User: The target is a putative haloacid dehalogenase-like hydrolase from Alphaproteobacteria: MTVRLAIFDFDGTLADSYPWFAANFNSMAERWRVPRLSAEELEAMRDTGARTLIAHLGVPSWKLPLIAADMKRRMARDIGSLPLFDGVPALLAGLRAAGTTVAVLTSNSEPNVRRVMGPEVAENVDRFVCGTALFGKAPKLRRLLRDLRVPAAEALSIGDEIRDLDAAREAGVPFAGVAWGYTRPAALAAAGADPVFDTVAGMAAGLGVRL
The starting design is a 68-residue minibinder: EEMSEEEFRDMLRTVFAYMEKVGLPTEPLREIIRESDDPEEAKERIMAYLAANDNPDSEDLVFEFFAD

Folding the sequences together gives this model.
């Protein structure tokens, strides 16, 4: 399989935002009357998908857009403390040098994404599809393939959560998981993700880039 | 953890967009806003209104709604 288009999620895939998420969870929970969680409980939730987590916490669907918007605003305030994972800038530059088209597809806002990347890294991304609904990536994946004229079989969707796998599956796009994000690699594998990359360097090698 | 005035206004934009998407009448929300001088009190009333009008059938719309 030749990957002509690599489609990356952002949070937990390219950006190491989970520590920020964990630090901000209970402040958000208090504001929106969502159950608070201990550090141990937050860690245990990485064994499940987002839909299961939302149901477990008893979060009604009407709160989800409010919570998502609030977390994006909070992230924008803290943007200077959000790093990319080690090796991501080199990966993206290597993909561009190899002629692979790079897209970012994320529920996060484009201003947040661009500020975390910085202008030099962001220049290696051919398309930003940002601000997607939390579970609404599949139509965006299909639109991206049409706009870029890339067959689904020649694209790879890369993400760290079960909802990313579900969206790729729905859109008919091959998926690879990453082991270093929000969802534990065993949970991704149990949901059917194959491969699951163990490191950014391993992902780069799988995409034909040597870091 | 009180909302700033800017945060409250952004929350209202989100609530109006949600209500229009799922087909809830917006006049009760406008009335809450007119009657409240305290953003935290208004937030509580808005949350109570949304909770009382929760519709499980709109769940898929909500999951897709905030792409922009």
Where does it sit?

Advisor: Its first, third and fourth helices cover a hydrophobic stretch of the target formed by W62, L64, P65 and L66, bordered by target arginines R31, R51 and R73. All structures and outcomes here are computed predictions, untested by experiment.

User: Do E1M, K43Y and F63S together give stronger binding than the start?

Advisor: No, predicted binding weakens greatly. Originally, binder E1 forms salt bridges with target R31 and R74, binder K43 hydrogen-bonds to the R31 backbone, and binder F63 rests against target R51, L64 and F135. The mutant cannot be placed reliably, and no single mutation can be blamed.

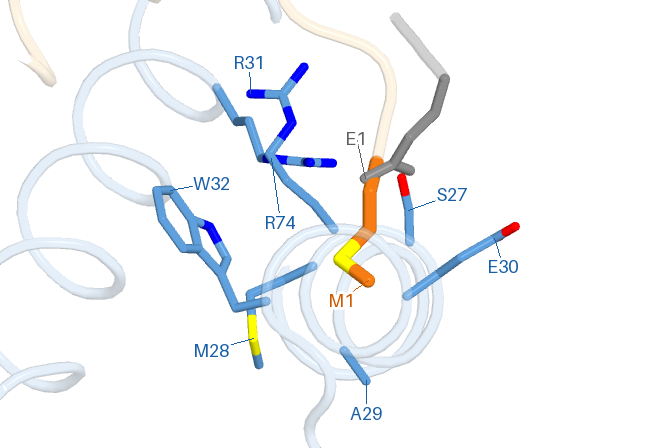
E1M overlaid on the earlier pose near target E30, R31 and R74, with the old side chain gray, the new one orange and target residues blue. Each close-up shows one of several predicted models, with close polar atoms joined by dashes; the text counts only contacts that most of the models share.

User: How do D10E, L61I and E64T change affinity?

Advisor: They are predicted to lower it. Binder D10 lies against target R73, while binder L61 and E64 have no stable partners. The mutant's position is uncertain, leaving the cause open.

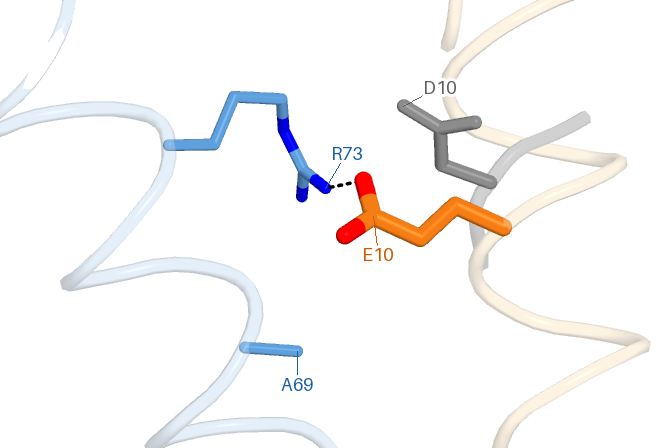
D10E beside target A69 and R73.

User: How should F65Y rank against the start?

Advisor: Above it in predicted binding, making it the best design so far. Binder F65, in the fourth helix, only grazes target A133, and the tyrosine makes no lasting contact, so the contacts don't explain the gain.

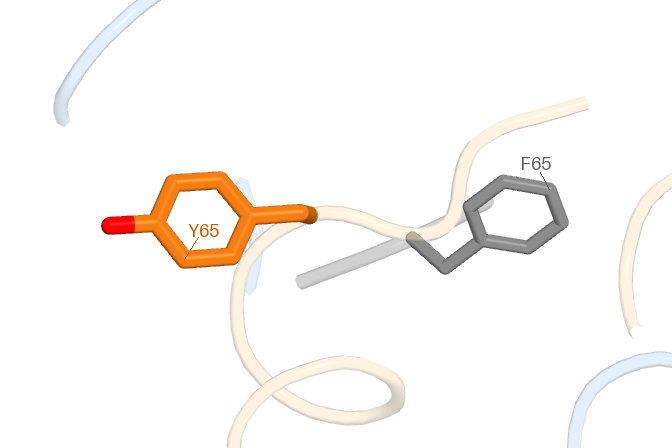
F65Y, with the old binder overlaid on the new pose and no target residue near enough to draw.

User: Does adding E1M, M11F and E64R strengthen binding?

Advisor: No, modelled binding weakens. Binder position 11 trades target W32 for L66, and binder R64 pairs with target E170. Binder K43 also loses its hydrogen bond to the target R31 backbone. The rigid ring at 11 may disturb the fit, but its effect isn't isolated.

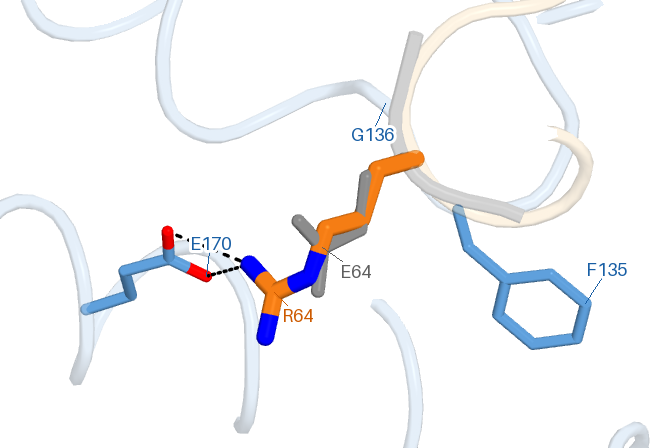
E64R with target F135, G136 and E170.

User: What does A67W do to affinity?

Advisor: It is expected to stay about the same. Binder A67, in the fourth helix, brushes target G131 through A133, whereas tryptophan reaches target I54, L64, I67 and A68. Losses elsewhere, including binder F63 against target F135, may offset this hydrophobic contact.

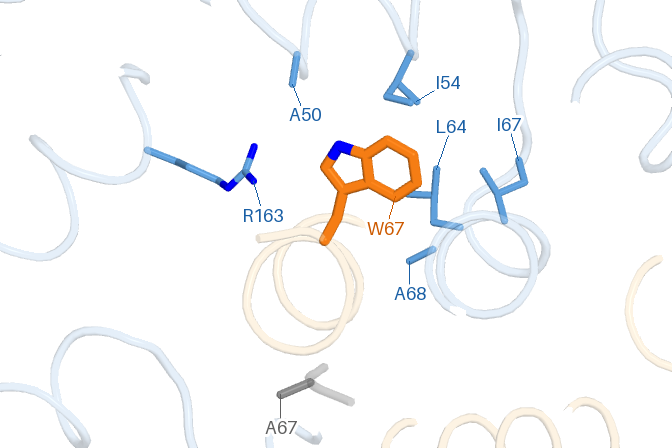
A67W near target I54, L64 and A68, with the old binder overlaid on the new pose.

User: Where does a mutant with E1M, E2K and A67I rank?

Advisor: Above the best design so far in predicted binding, so all three join F65Y. Binder I67 meets target L64, and binder position 1 no longer puts a negative charge near target E30. The pose shifts, bringing binder Y18 onto target P65, binder V62 onto target L64, and binder D60 into a salt bridge with target R51, while binder M11 leaves target W32. Better packing and less repulsion may both contribute.

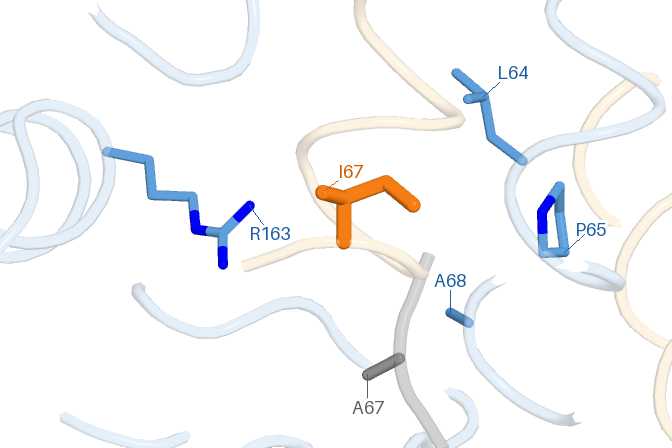
A67I near target L64, P65 and A68, with the old binder overlaid on the new pose.

User: Does Y18F bring stronger binding?

Advisor: No, binding is predicted to weaken. Either ring at this first-helix position lies against target W62 and P65. That suggests the hydroxyl matters, though its contacts don't show why. Elsewhere, binder F63 gains contact with target R163, and binder D68 nears the similarly charged target D164.

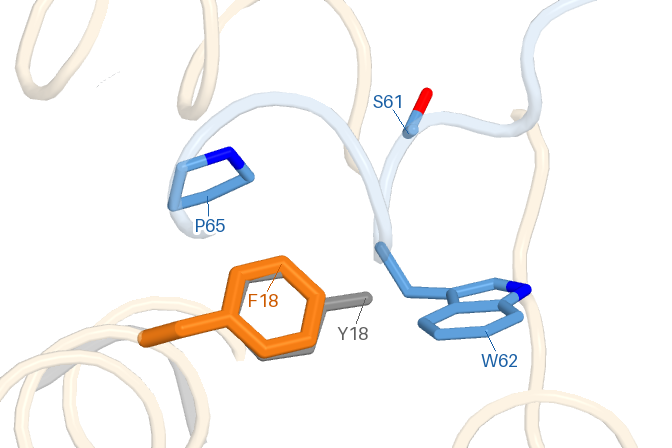
Y18F with target S61, W62 and P65.

User: How does A51S affect affinity?

Advisor: Computed affinity hardly changes. Both small side chains touch target W62 from the binder's third helix, and the added hydroxyl finds no new partner.

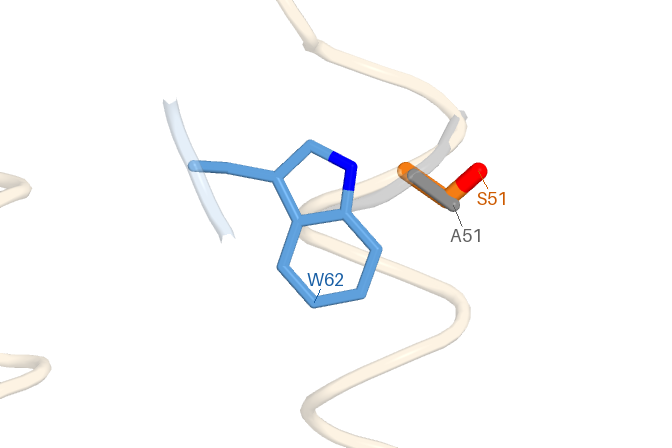
A51S beside target W62.

User: How does F63I rank against the best design so far?

Advisor: About level in predicted binding. Isoleucine keeps contact with target R51 and I54 but gives up L64. Binder D54 gains a hydrogen bond to the target W62 backbone, while binder E59 loses its salt bridge to target R51. A branched hydrophobic side chain seems an adequate substitute for the ring.

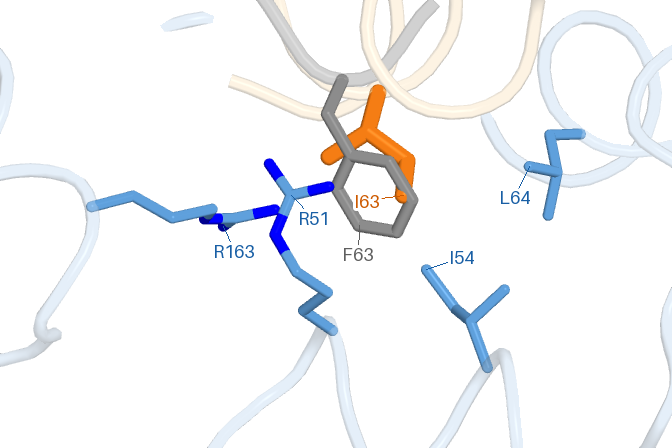
F63I among target R51, I54, L64 and R163.

User: Do K43A and A51S together strengthen binding?

Advisor: Yes, stronger binding is predicted, and both are kept. K43A removes a third-helix positive charge near target R31, while binder S51 stays against target W62. Binder M1, K2 and M11 gain contacts with target W32, the R31 backbone and L66, respectively. Since A51S alone is neutral, K43A probably drives the gain, perhaps by easing repulsion with a small side chain.

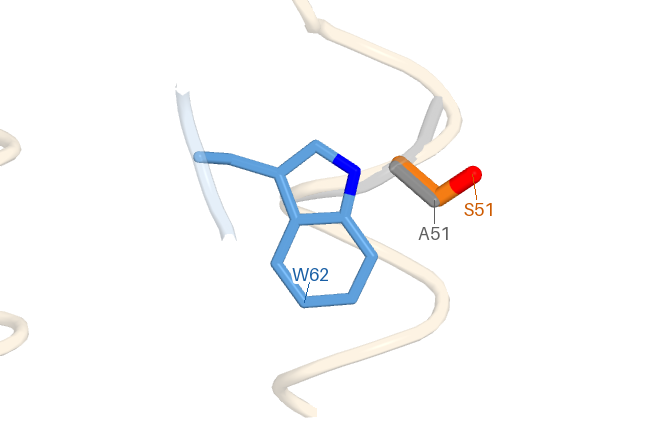
A51S next to target W62.

User: How do E5R, D10E and F63I change affinity?

Advisor: Predicted affinity falls sharply, with no dependable pose. Beforehand, binder E5 has no steady partner, and binder D10 forms a salt bridge with target R73. F63I is tolerated alone, and D10E also appears in an earlier weakened mutant, so the longer acid is a suspect, though E5R isn't excluded.

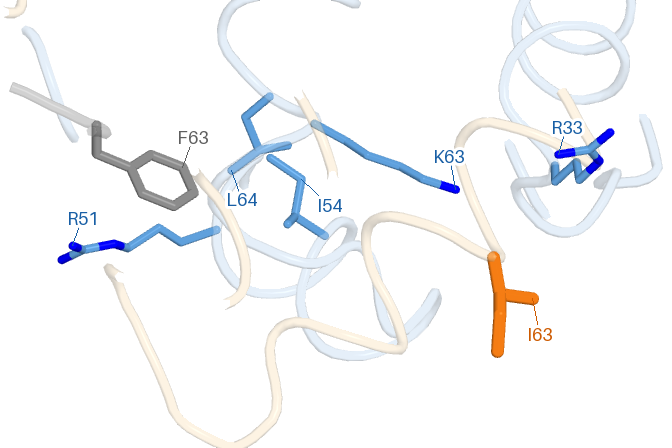
F63I overlaid on the earlier pose near target R51, I54 and L64.

User: Where should a mutant with E7D, D54E and E59D rank?

Advisor: Far below the best design so far in modelled binding. In that design, binder E7 pairs with target R31, binder loop residue D54 leans on target W62, and binder E59 skims target R51 and S61. The mutant keeps every charge yet has no clear placement, suggesting that side-chain length matters somewhere among them.

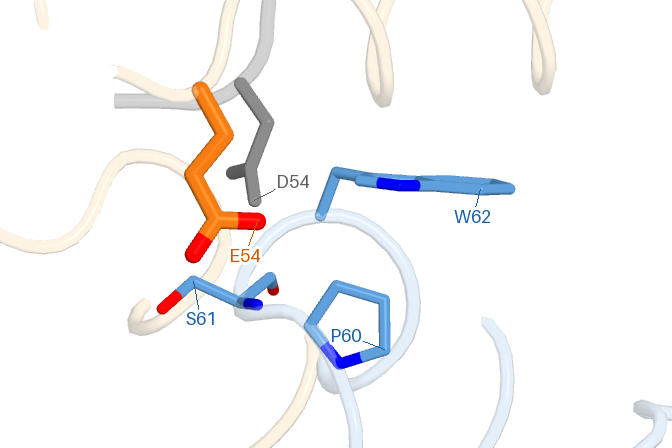
D54E overlaid on the earlier pose near target P60, S61 and W62.

User: Do Y18W, L50W and D54Q give stronger binding?

Advisor: No, much weaker binding is predicted. All three original binder residues nestle against target W62. Enlarging them together may crowd it, but the mutant's pose is too uncertain to tell.

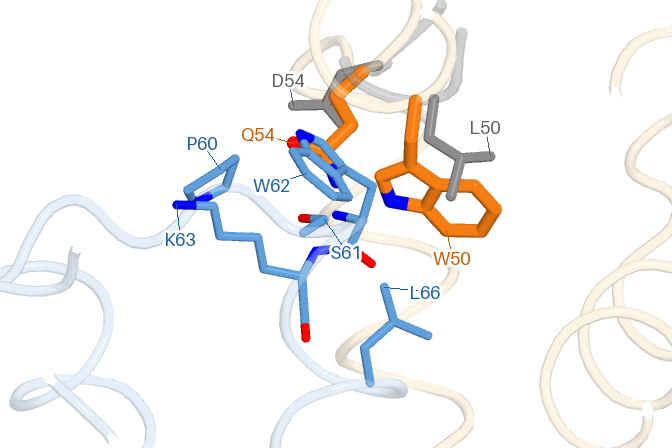
L50W and D54Q overlaid on the earlier pose near target S61, W62 and L66.

User: What does E64R alone do to affinity?

Advisor: It is predicted to leave it about unchanged. Binder E64 touches target G136 and sits near the negative target E170. Arginine turns that repulsion into a salt bridge but loses the G136 packing, so the effects may cancel.

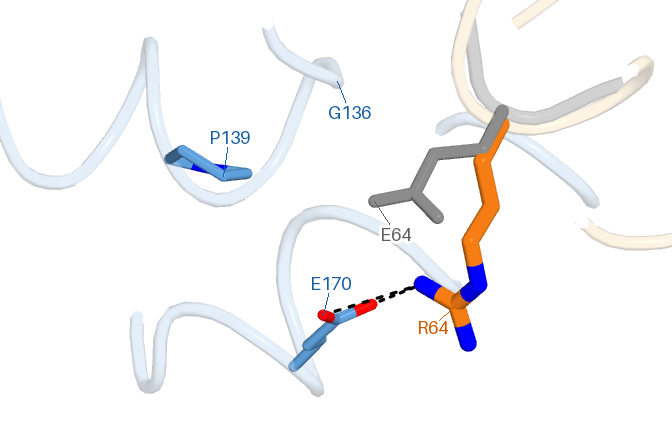
E64R with target G136, P139 and E170.

User: How should a mutant with L50F, E59D and F63W rank?

Advisor: Far below the best design so far in predicted binding. Binder L50 normally meets target W62, and binder F63 fits against target R51, I54 and L64. Bulkier replacements may not fit, but there is no trustworthy pose, and shortening binder E59 could also contribute.

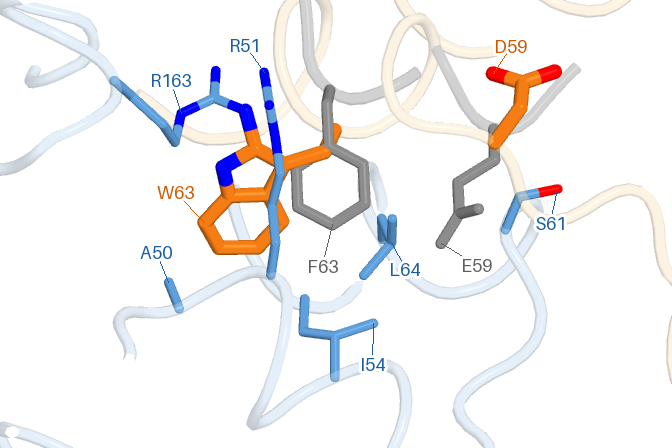
F63W and E59D near target R51, I54, S61 and L64.

User: Does combining F63I and E64R strengthen binding?

Advisor: No, computed binding roughly matches the best design so far. Binder I63 keeps target R51 and I54 but loses L64, binder R64 pairs with target E170, and binder D54 gains a hydrogen bond to target S61. As with each mutation alone, the rearranged contacts bring no clear benefit.

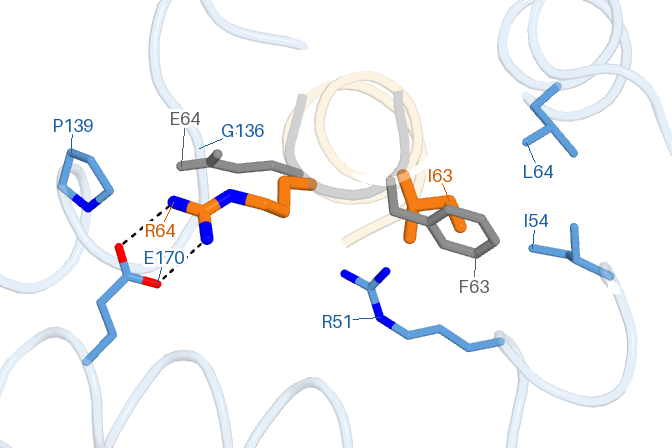
F63I and E64R with target R51, I54, L64 and E170.

User: Which design is best overall, and what does this target want?

Advisor: The best carries E1M, E2K, K43A, A51S, F65Y and A67I, and is predicted to bind far better than the start.
Its sequence is: MKMSEEEFRDMLRTVFAYMEKVGLPTEPLREIIRESDDPEEAAERIMAYLSANDNPDSEDLVFEYFID

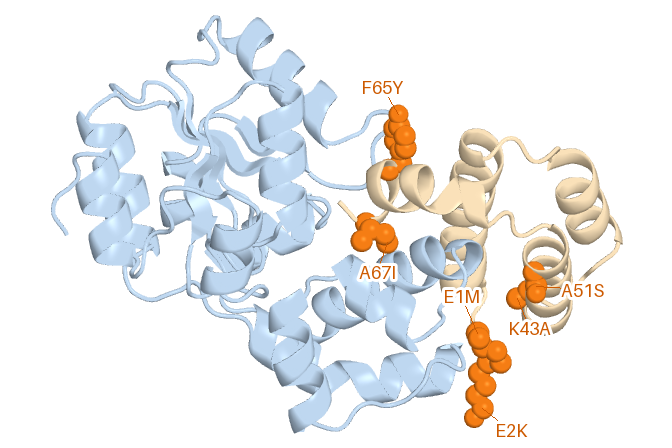
The final complex, with the target pale blue, the binder pale orange and side chains that differ from the start as orange spheres.

The predictions favor enclosing target W62 with binder Y18, hydrophobic M47 and L50, a small residue at 51, and D54. Target L64, P65 and L66 take mostly nonpolar cover from binder M11, T14, V62, F63, F66 and I67, with isoleucine also acceptable at 63. In the final pose, binder Y65 lies along the target's L134 to G136 loop.

Around that core, they favor acids at binder positions 7, 10, 60 and 68, facing target R31, R73, R51 and R163 respectively, and alanine over lysine at binder position 43.

They disfavor phenylalanine at binder position 18. On the less certain evidence of combined mutations, they also argue against bulkier residues around target W62, serine or tryptophan at binder position 63, and changing the lengths of the binder's interface acids.